# Side-chain swaps in a nanobody against an archaeal CBS domain protein

The target, a CBS domain-containing protein from Archaea, had this sequence: MRMDMFFSLLKKVRIREAMKSGVITVGLESTVHEVLKSLTENHVSGLVVVDEFGETWGVISSIDVIAALKDKSVEEINGLTAEDIMTPQAIEIGPEKTLEDAARVMAEKGIHRLVIGHPHEGRRVPVGIITATDIIRELKKEMS

The binder, a nanobody, started as: EVQLVESGGGLVQAGGSLRLSCVASGIIDEDSKLAWYRQPPGNERDWVATIHGKRTRYADSVKGRFTVSRDNAKNTLYLQMNSLEPEDTATYYCWDNYDQIWGQGTLVTVSS

Predicted starting complex, target first:
Amino acid sequence: MRMDMFFSLLKKVRIREAMKSGVITVGLESTVHEVLKSLTENHVSGLVVVDEFGETWGVISSIDVIAALKDKSVEEINGLTAEDIMTPQAIEIGPEKTLEDAARVMAEKGIHRLVIGHPHEGRRVPVGIITATDIIRELKKEMS
Amino acid sequence: EVQLVESGGGLVQAGGSLRLSCVASGIIDEDSKLAWYRQPPGNERDWVATIHGKRTRYADSVKGRFTVSRDNAKNTLYLQMNSLEPEDTATYYCWDNYDQIWGQGTLVTVSS
Repeated sequence: MRMDMFFSLLKKVRIREAMKSGVITVGLESTVHEVLKSLTENHVSGLVVVDEFGETWGVISSIDVIAALKDKSVEEINGLTAEDIMTPQAIEIGPEKTLEDAARVMAEKGIHRLVIGHPHEGRRVPVGIITATDIIRELKKEMS
Repeated sequence: EVQLVESGGGLVQAGGSLRLSCVASGIIDEDSKLAWYRQPPGNERDWVATIHGKRTRYADSVKGRFTVSRDNAKNTLYLQMNSLEPEDTATYYCWDNYDQIWGQGTLVTVSS
């Protein structure tokens, strides 16, 4: 991988320009049933888990739900929450940062998606998600 | 400009304890979302613990052994590390989510 060339192509694209706007959220105490409802009714493969202040604690993918269900009884599943099954995420990135910034964070942390946290009154609230696929799509466009 | 400075690292025998500190130049309060990460030699930086409000959460590998806390009067984040294992050897970093900044890190070495 030519990382210097890769990153230089992404310097001029802001995250807000490439991200999927809007996120579907659930609370830390949301049940697995509520998570399933949110995923299916909103036709999304991922949710952002937030606390009572609206700040991000993790993400839930459809795979996380499948992994949580595969070895459990219905009774066990009814005792689980979004917090129990989420992938913890303590790092967010601002919508004003570049795709280069996002790509560097993803590479350094070995992660494939970032929650976009917009600063608001001393907190960061989730406003979007950027994925490695989104970055690759933008890179392909810049190379055309 | 907010800055974070970690301290308290050092050499410790397996089974021992250390307390790390992270002093912020800005205000730390209940609304601050703060975290500890660690980077083992030659590896990626891994999440350790997060504190926000009264909530704390830990990586499975440290749960029950490590405790994150803060002292708002001192603008300081703490990581109490007990029952240390050689696998805990890493440079430990604090993270301020609002300002999107890292500290410079403090090295912890756990000998067998």

All structures and effects described here are model predictions, plausible but untested by experiment. Residues are numbered sequentially along each chain, not by an antibody scheme.

## The site

The site combined acidic side chains with exposed ring and backbone surfaces. The binder's CDR2 lay over target W57, amid D51, E52, E55 and E83. K33 in CDR1 formed a salt bridge with target E92, while CDR3 ran along that glutamate and the target's P119 to R124 segment. Framework residues rested against target P88 and K109.

The starting design served as the current lead until a candidate outranked it.

## H to R at position 52

This CDR2 swap left predicted binding essentially unchanged. Histidine had hydrogen-bonded to target D51 and packed against F53, E55 and W57. Arginine kept the packing and traded the hydrogen bond for a salt bridge with E55, but brought its positive charge near target R123. Gains and costs may have cancelled, and histidine stayed.

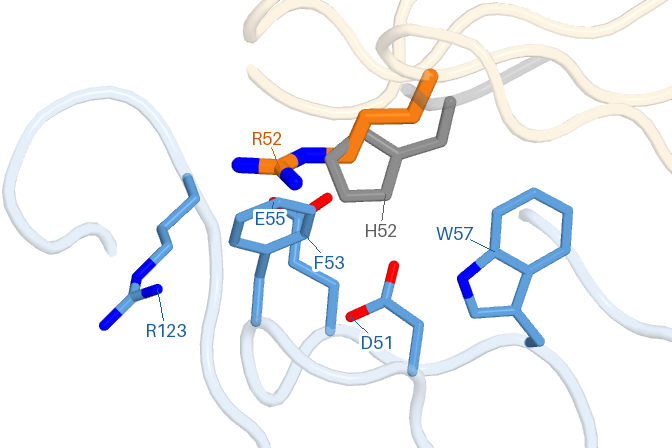
H to R at position 52, with the old side chain in gray, the new one in orange, and target D51, F53, E55, W57 and R123 in blue. Each close-up shows one of several predicted models, with close polar atoms joined by dashes; the description keeps to bonds found in a majority of the models.

## N to Y at position 97 and Y to L at position 98

The candidate with these CDR3 swaps ranked worse. In the current lead, N97 hydrogen-bonded to target E92, Y98 lay against P119, G122 and R123, and the backbones of both bonded to R124. The swaps removed a compact amide and a broad ring together. The candidate could not be placed reliably, so the cost of each was unknown.

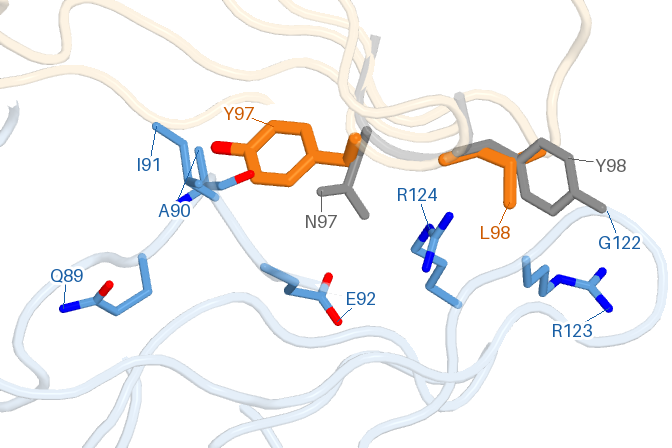
N to Y at position 97 and Y to L at position 98, overlaid on the earlier pose near target E92 and G122 to R124.

## N to I at position 97 and Y to S at position 98

Predicted binding was reduced with this pair as well. Isoleucine had no polar group to offer target E92, and serine could cover little of the surface that tyrosine had occupied. Either loss might have mattered, but no dependable pose emerged to distinguish them.

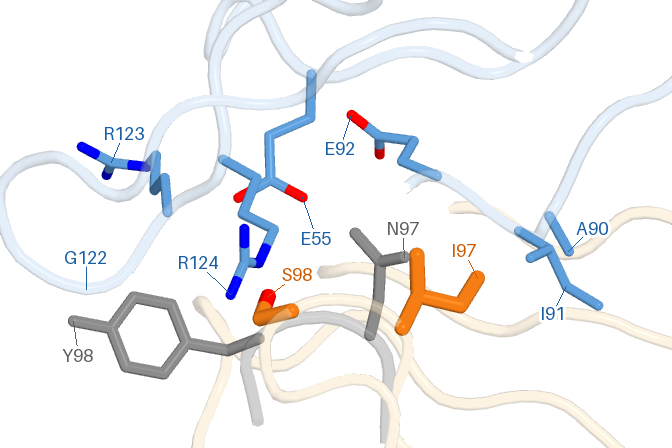
N to I at position 97 and Y to S at position 98, overlaid on the earlier pose near target E92, R123 and R124.

## Q to N at position 100

Shortening this CDR3 side chain was expected to hurt. Glutamine had hydrogen-bonded to the backbone of target E92 and packed against R124. Asparagine carries the same amide on a chain one carbon shorter, so reach may have been the problem, although the candidate's position remained uncertain.

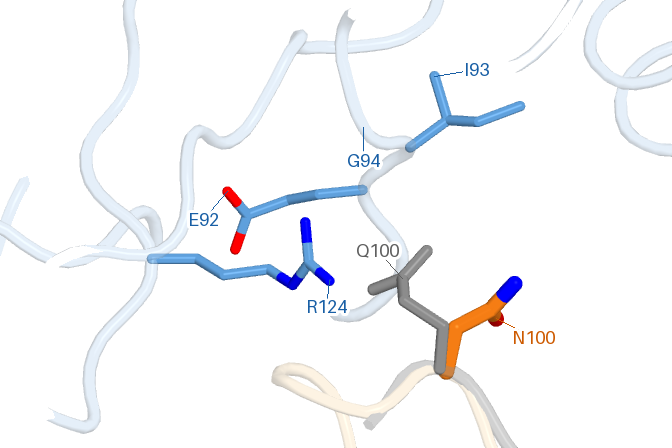
Q to N at position 100, overlaid on the earlier pose beside target E92, I93, G94 and R124.

## D to L at position 31 and T to K at position 50

This candidate was predicted to bind more weakly. D31 in CDR1 had only grazed target F53, G122 and R123, whereas T50 in CDR2 sat against target W57. A long, charged lysine may have fitted poorly there, but with paired swaps and no trustworthy pose, the cause stayed open.

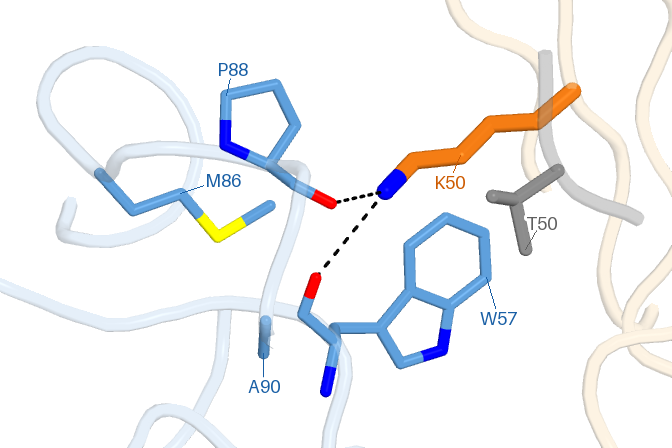
T to K at position 50, with target W57, M86, P88 and A90.

## T to F at position 50

Phenylalanine at this position ranked worse than threonine. An aromatic ring can stack on a tryptophan such as target W57, but it needs room to do so. The model found no convincing arrangement, which suggested that the space occupied by threonine was too small.

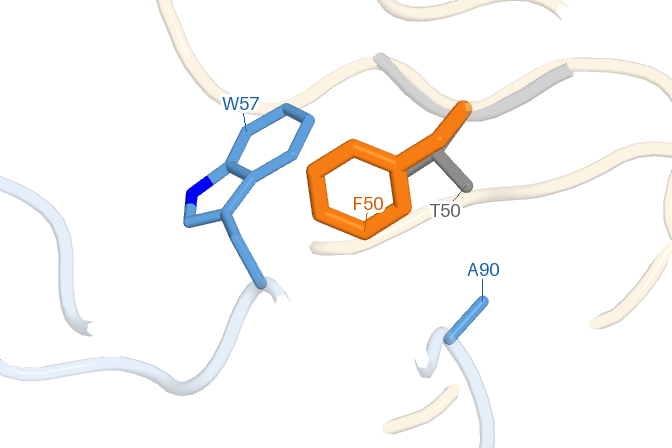
T to F at position 50, overlaid on the earlier pose next to target W57 and A90.

## G to T at position 53 and R to L at position 55

Together, these CDR2 swaps reduced predicted binding. G53 had just brushed target F53, while R55 packed on target L28 and W57 and formed a salt bridge with E52. Leucine could not supply that charge, and threonine may have constrained the loop. The pose was too uncertain to support either explanation.

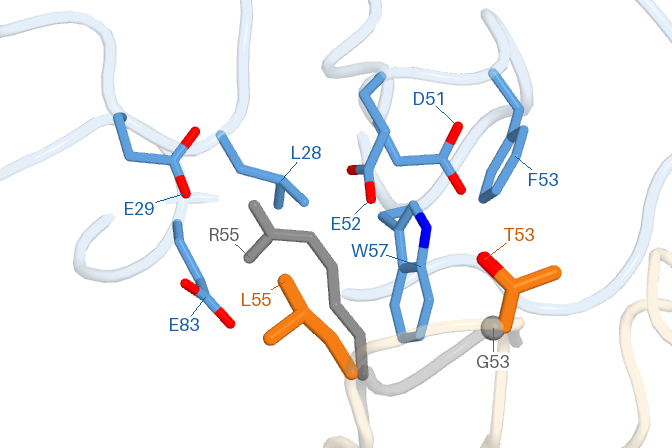
G to T at position 53 and R to L at position 55, overlaid on the earlier pose near target L28, E52, F53 and W57.

## T to Y at position 50

The tyrosine candidate was predicted to bind more weakly, and its placement was unresolved. A ring bearing a hydroxyl was no substitute for threonine against target W57. Lysine, phenylalanine and tyrosine are all larger than threonine, so limited space was a consistent, though unproven, explanation.

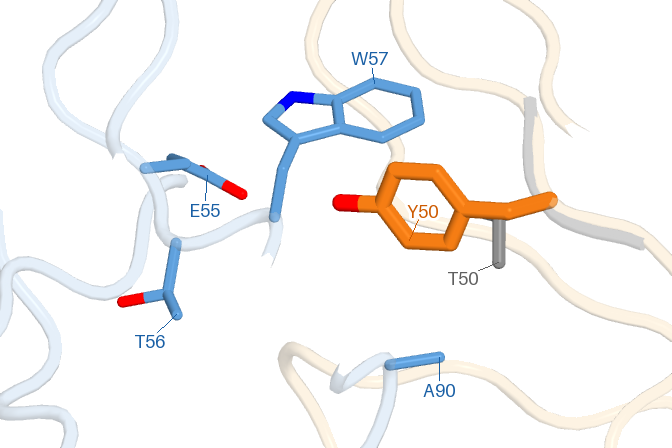
T to Y at position 50, overlaid on the earlier pose among target E55, T56, W57 and A90.

## N to V at position 97

On its own, this swap was expected to hurt. Valine is close to asparagine in size, but its side chain cannot hydrogen-bond to target E92. No reliable pose was obtained. Because binder Y98 was untouched, the result showed that position 97 mattered in itself, probably through its amide.

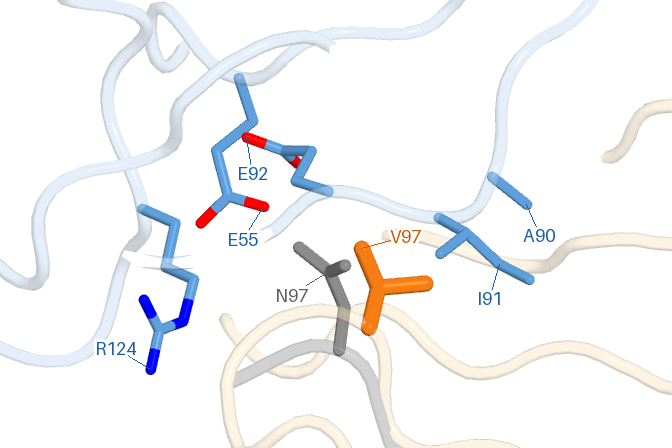
N to V at position 97, overlaid on the earlier pose near target I91, E92 and R124.

## H to S at position 52

With serine here, the nanobody was predicted to bind more tightly. It gave up histidine's hydrogen bond to target D51 and its packing on F53 and E55. Instead, the hydroxyl bonded to E55 while the residue still touched W57. A small, neutral donor may have engaged this glutamate without the nearby like charge that arginine had encountered. This candidate became the current lead.

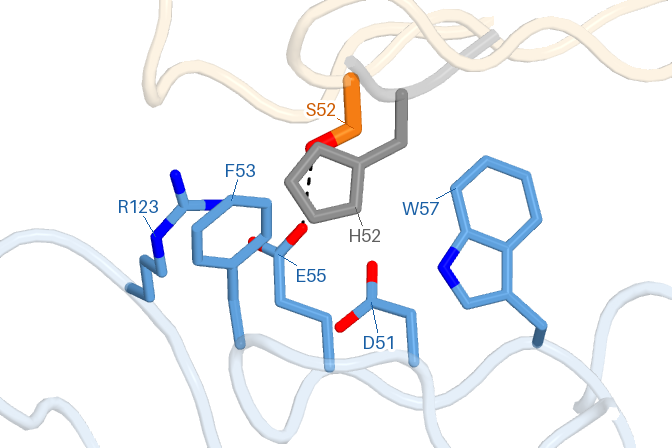
H to S at position 52, with target D51, F53, E55, W57 and R123.

## S to N at position 52 and Y to R at position 98

The combination ranked worse than the current lead. N52 hydrogen-bonded to target D51 and R123 as well as E55, and still packed on W57. R98, however, touched only G122, losing tyrosine's packing on P119 and R123 and the backbone bond to R124. Binder Q100 also lost contact with target I93. The CDR3 losses may have outweighed the added hydrogen bonds, though neither swap was tested alone.

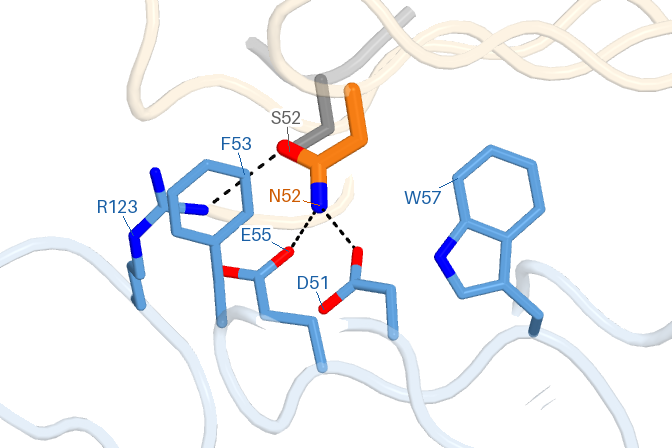
S to N at position 52, with target D51, E55, W57 and R123.

## G to D at position 53

Predicted binding fell with this swap. Glycine had made no persistent contact, whereas aspartate packed on target F53 and formed a salt bridge with R123. Elsewhere, binder K33 lost its salt bridge with target E92. A peripheral ion pair had apparently been gained at the expense of a more useful one.

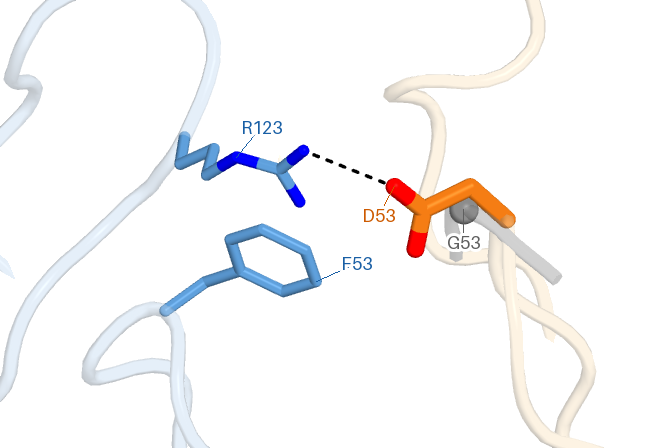
G to D at position 53, beside target F53 and R123.

## D to Y at position 31 and R to I at position 55

This candidate was predicted to bind far more weakly. In the current lead, D31 packed against target R123 and paired with its charge, while R55 paired with target E52 and lay on L28 and W57. Neither replacement could form a salt bridge. That combined loss was a plausible cause, but the model could not settle on a pose.

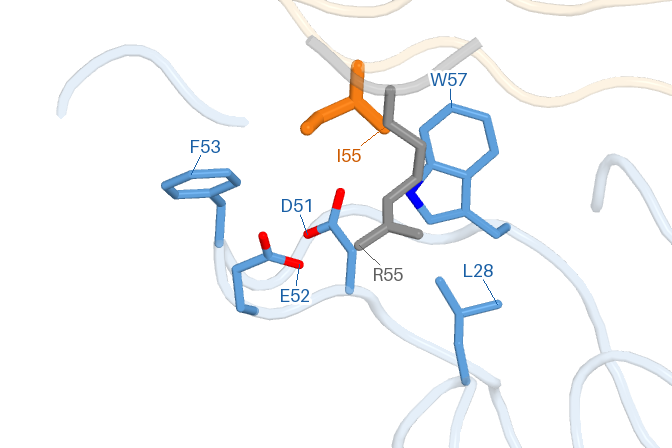
R to I at position 55, with target L28, E52 and W57.

## Q to D at position 100

Aspartate here ranked far worse. Glutamine in the current lead packed on target I93 and R124 and hydrogen-bonded to the backbone of G94. Aspartate is short, like asparagine, and also places a negative charge near target E92. Both features may have contributed, although no credible pose was available to check.

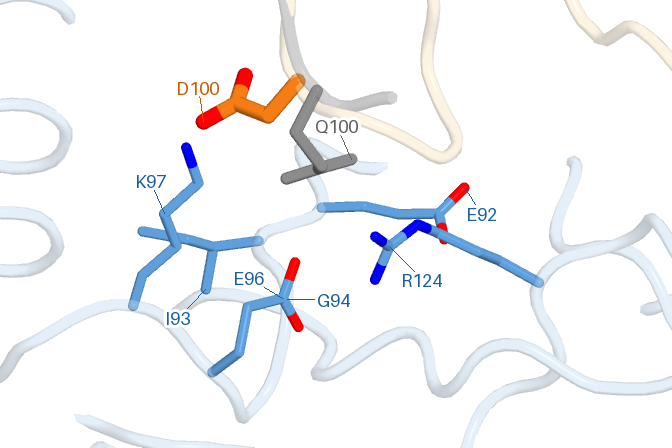
Q to D at position 100, overlaid on the earlier pose near target E92, I93, G94 and R124.

## D to R at position 31

Reversing this charge improved predicted binding. Arginine gave up the salt bridge with target R123 but still packed against it, and hydrogen-bonded to the backbone of E121. Binder K33 gained a bond to the backbone of target Q89, and both K33 and framework Y37 now packed on A90, while binder W47 lost contact with Q89. The benefit may therefore have come partly from a change in how the whole nanobody sat. The candidate, carrying S52 and R31, became the current lead.

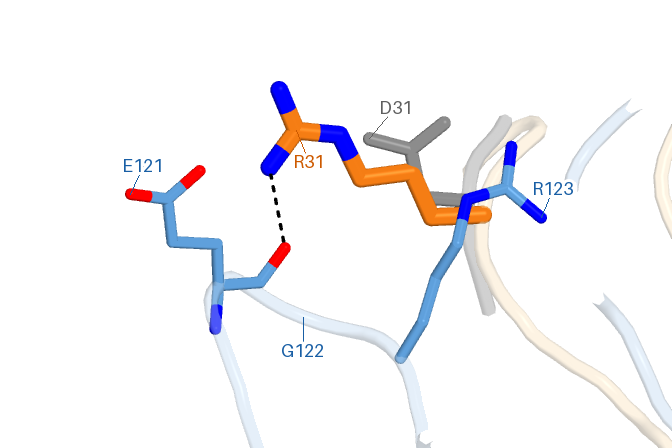
D to R at position 31, with target E121, G122 and R123.

## R to M at position 55

Methionine was expected to hurt. It preserved the packing on target L28 and W57 and also touched D51, but the salt bridge with E52 disappeared. So did the contacts of binder K33 with target Q89 and binder Y37 with target A90. This single swap suggested that packing could not replace the positive charge, in agreement with the leucine and isoleucine candidates.

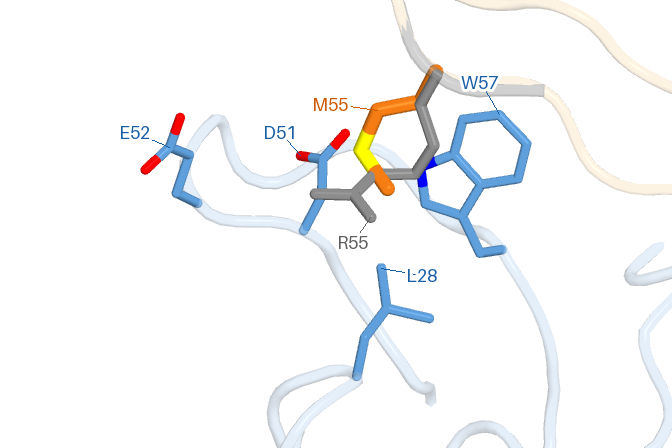
R to M at position 55, with target L28, D51, E52 and W57.

## R to L at position 57 and D to N at position 99

The nanobody with both swaps was predicted to bind more tightly. R57 in CDR2 had packed on target W57 and formed a salt bridge with E83. Leucine lost the bridge but packed against W57, E83 and P88, a largely nonpolar patch. Binder R55 gained a salt bridge with target E29, while binder N97 lost some packing on E92.

Position 99 in CDR3 made no lasting contact before or after, though removing a negative charge could have helped near an acidic site. Neither swap could be credited separately, and both were carried forward.

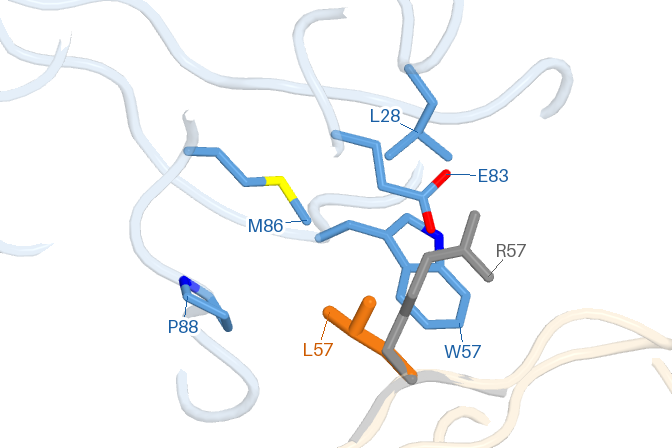
R to L at position 57, with target W57, E83, M86 and P88.

## The resulting design

The best design overall carried R31, S52, L57 and N99: EVQLVESGGGLVQAGGSLRLSCVASGIIDERSKLAWYRQPPGNERDWVATISGKRTLYADSVKGRFTVSRDNAKNTLYLQMNSLEPEDTATYYCWDNYNQIWGQGTLVTVSS

It ranked far better than the starting nanobody, and its interface was modelled with confidence.

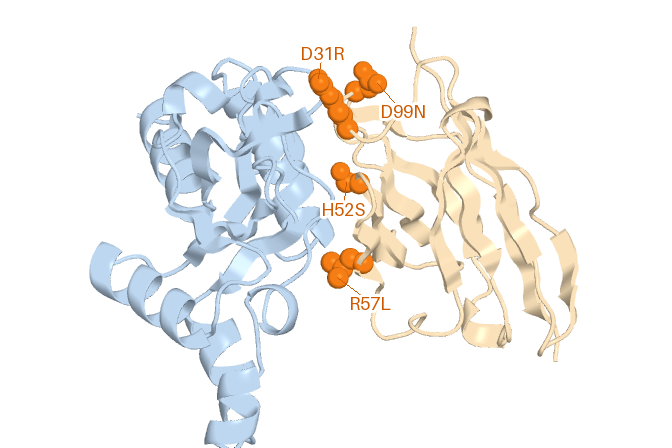
The whole final complex, with the target in pale blue, the binder in pale orange and the side chains that differ from the start as orange spheres.

## What this target wants from a binder

Around target W57, the predictions favored a compact threonine at binder position 50 and a small hydrogen-bond donor, serine, at 52. They favored arginine at 55, where it could both pack and reach target E29 and E52. Leucine suited position 57, at least in company with N99.

Around target E92, the modelled interface relied on the positive charge of binder K33, the amide of N97 and the longer amide side chain of Q100. The ring of binder Y98 covered target P119, G122 and R123, and arginine at 31 reached the backbone of E121. Binder Y37, W47, W95 and W102 added aromatic packing along target P88 to I91, although these positions were never varied.

The predictions argued against bulky residues at 50, aspartate at 53, and hydrophobic replacements at 55 or 97. Shorter or acidic side chains at 100 also fared poorly, as did every candidate lacking Y98, though each of those carried another swap. A new salt bridge was no guarantee of improvement, and the favored swaps were those that left the contacts of K33, R55 and CDR3 largely intact.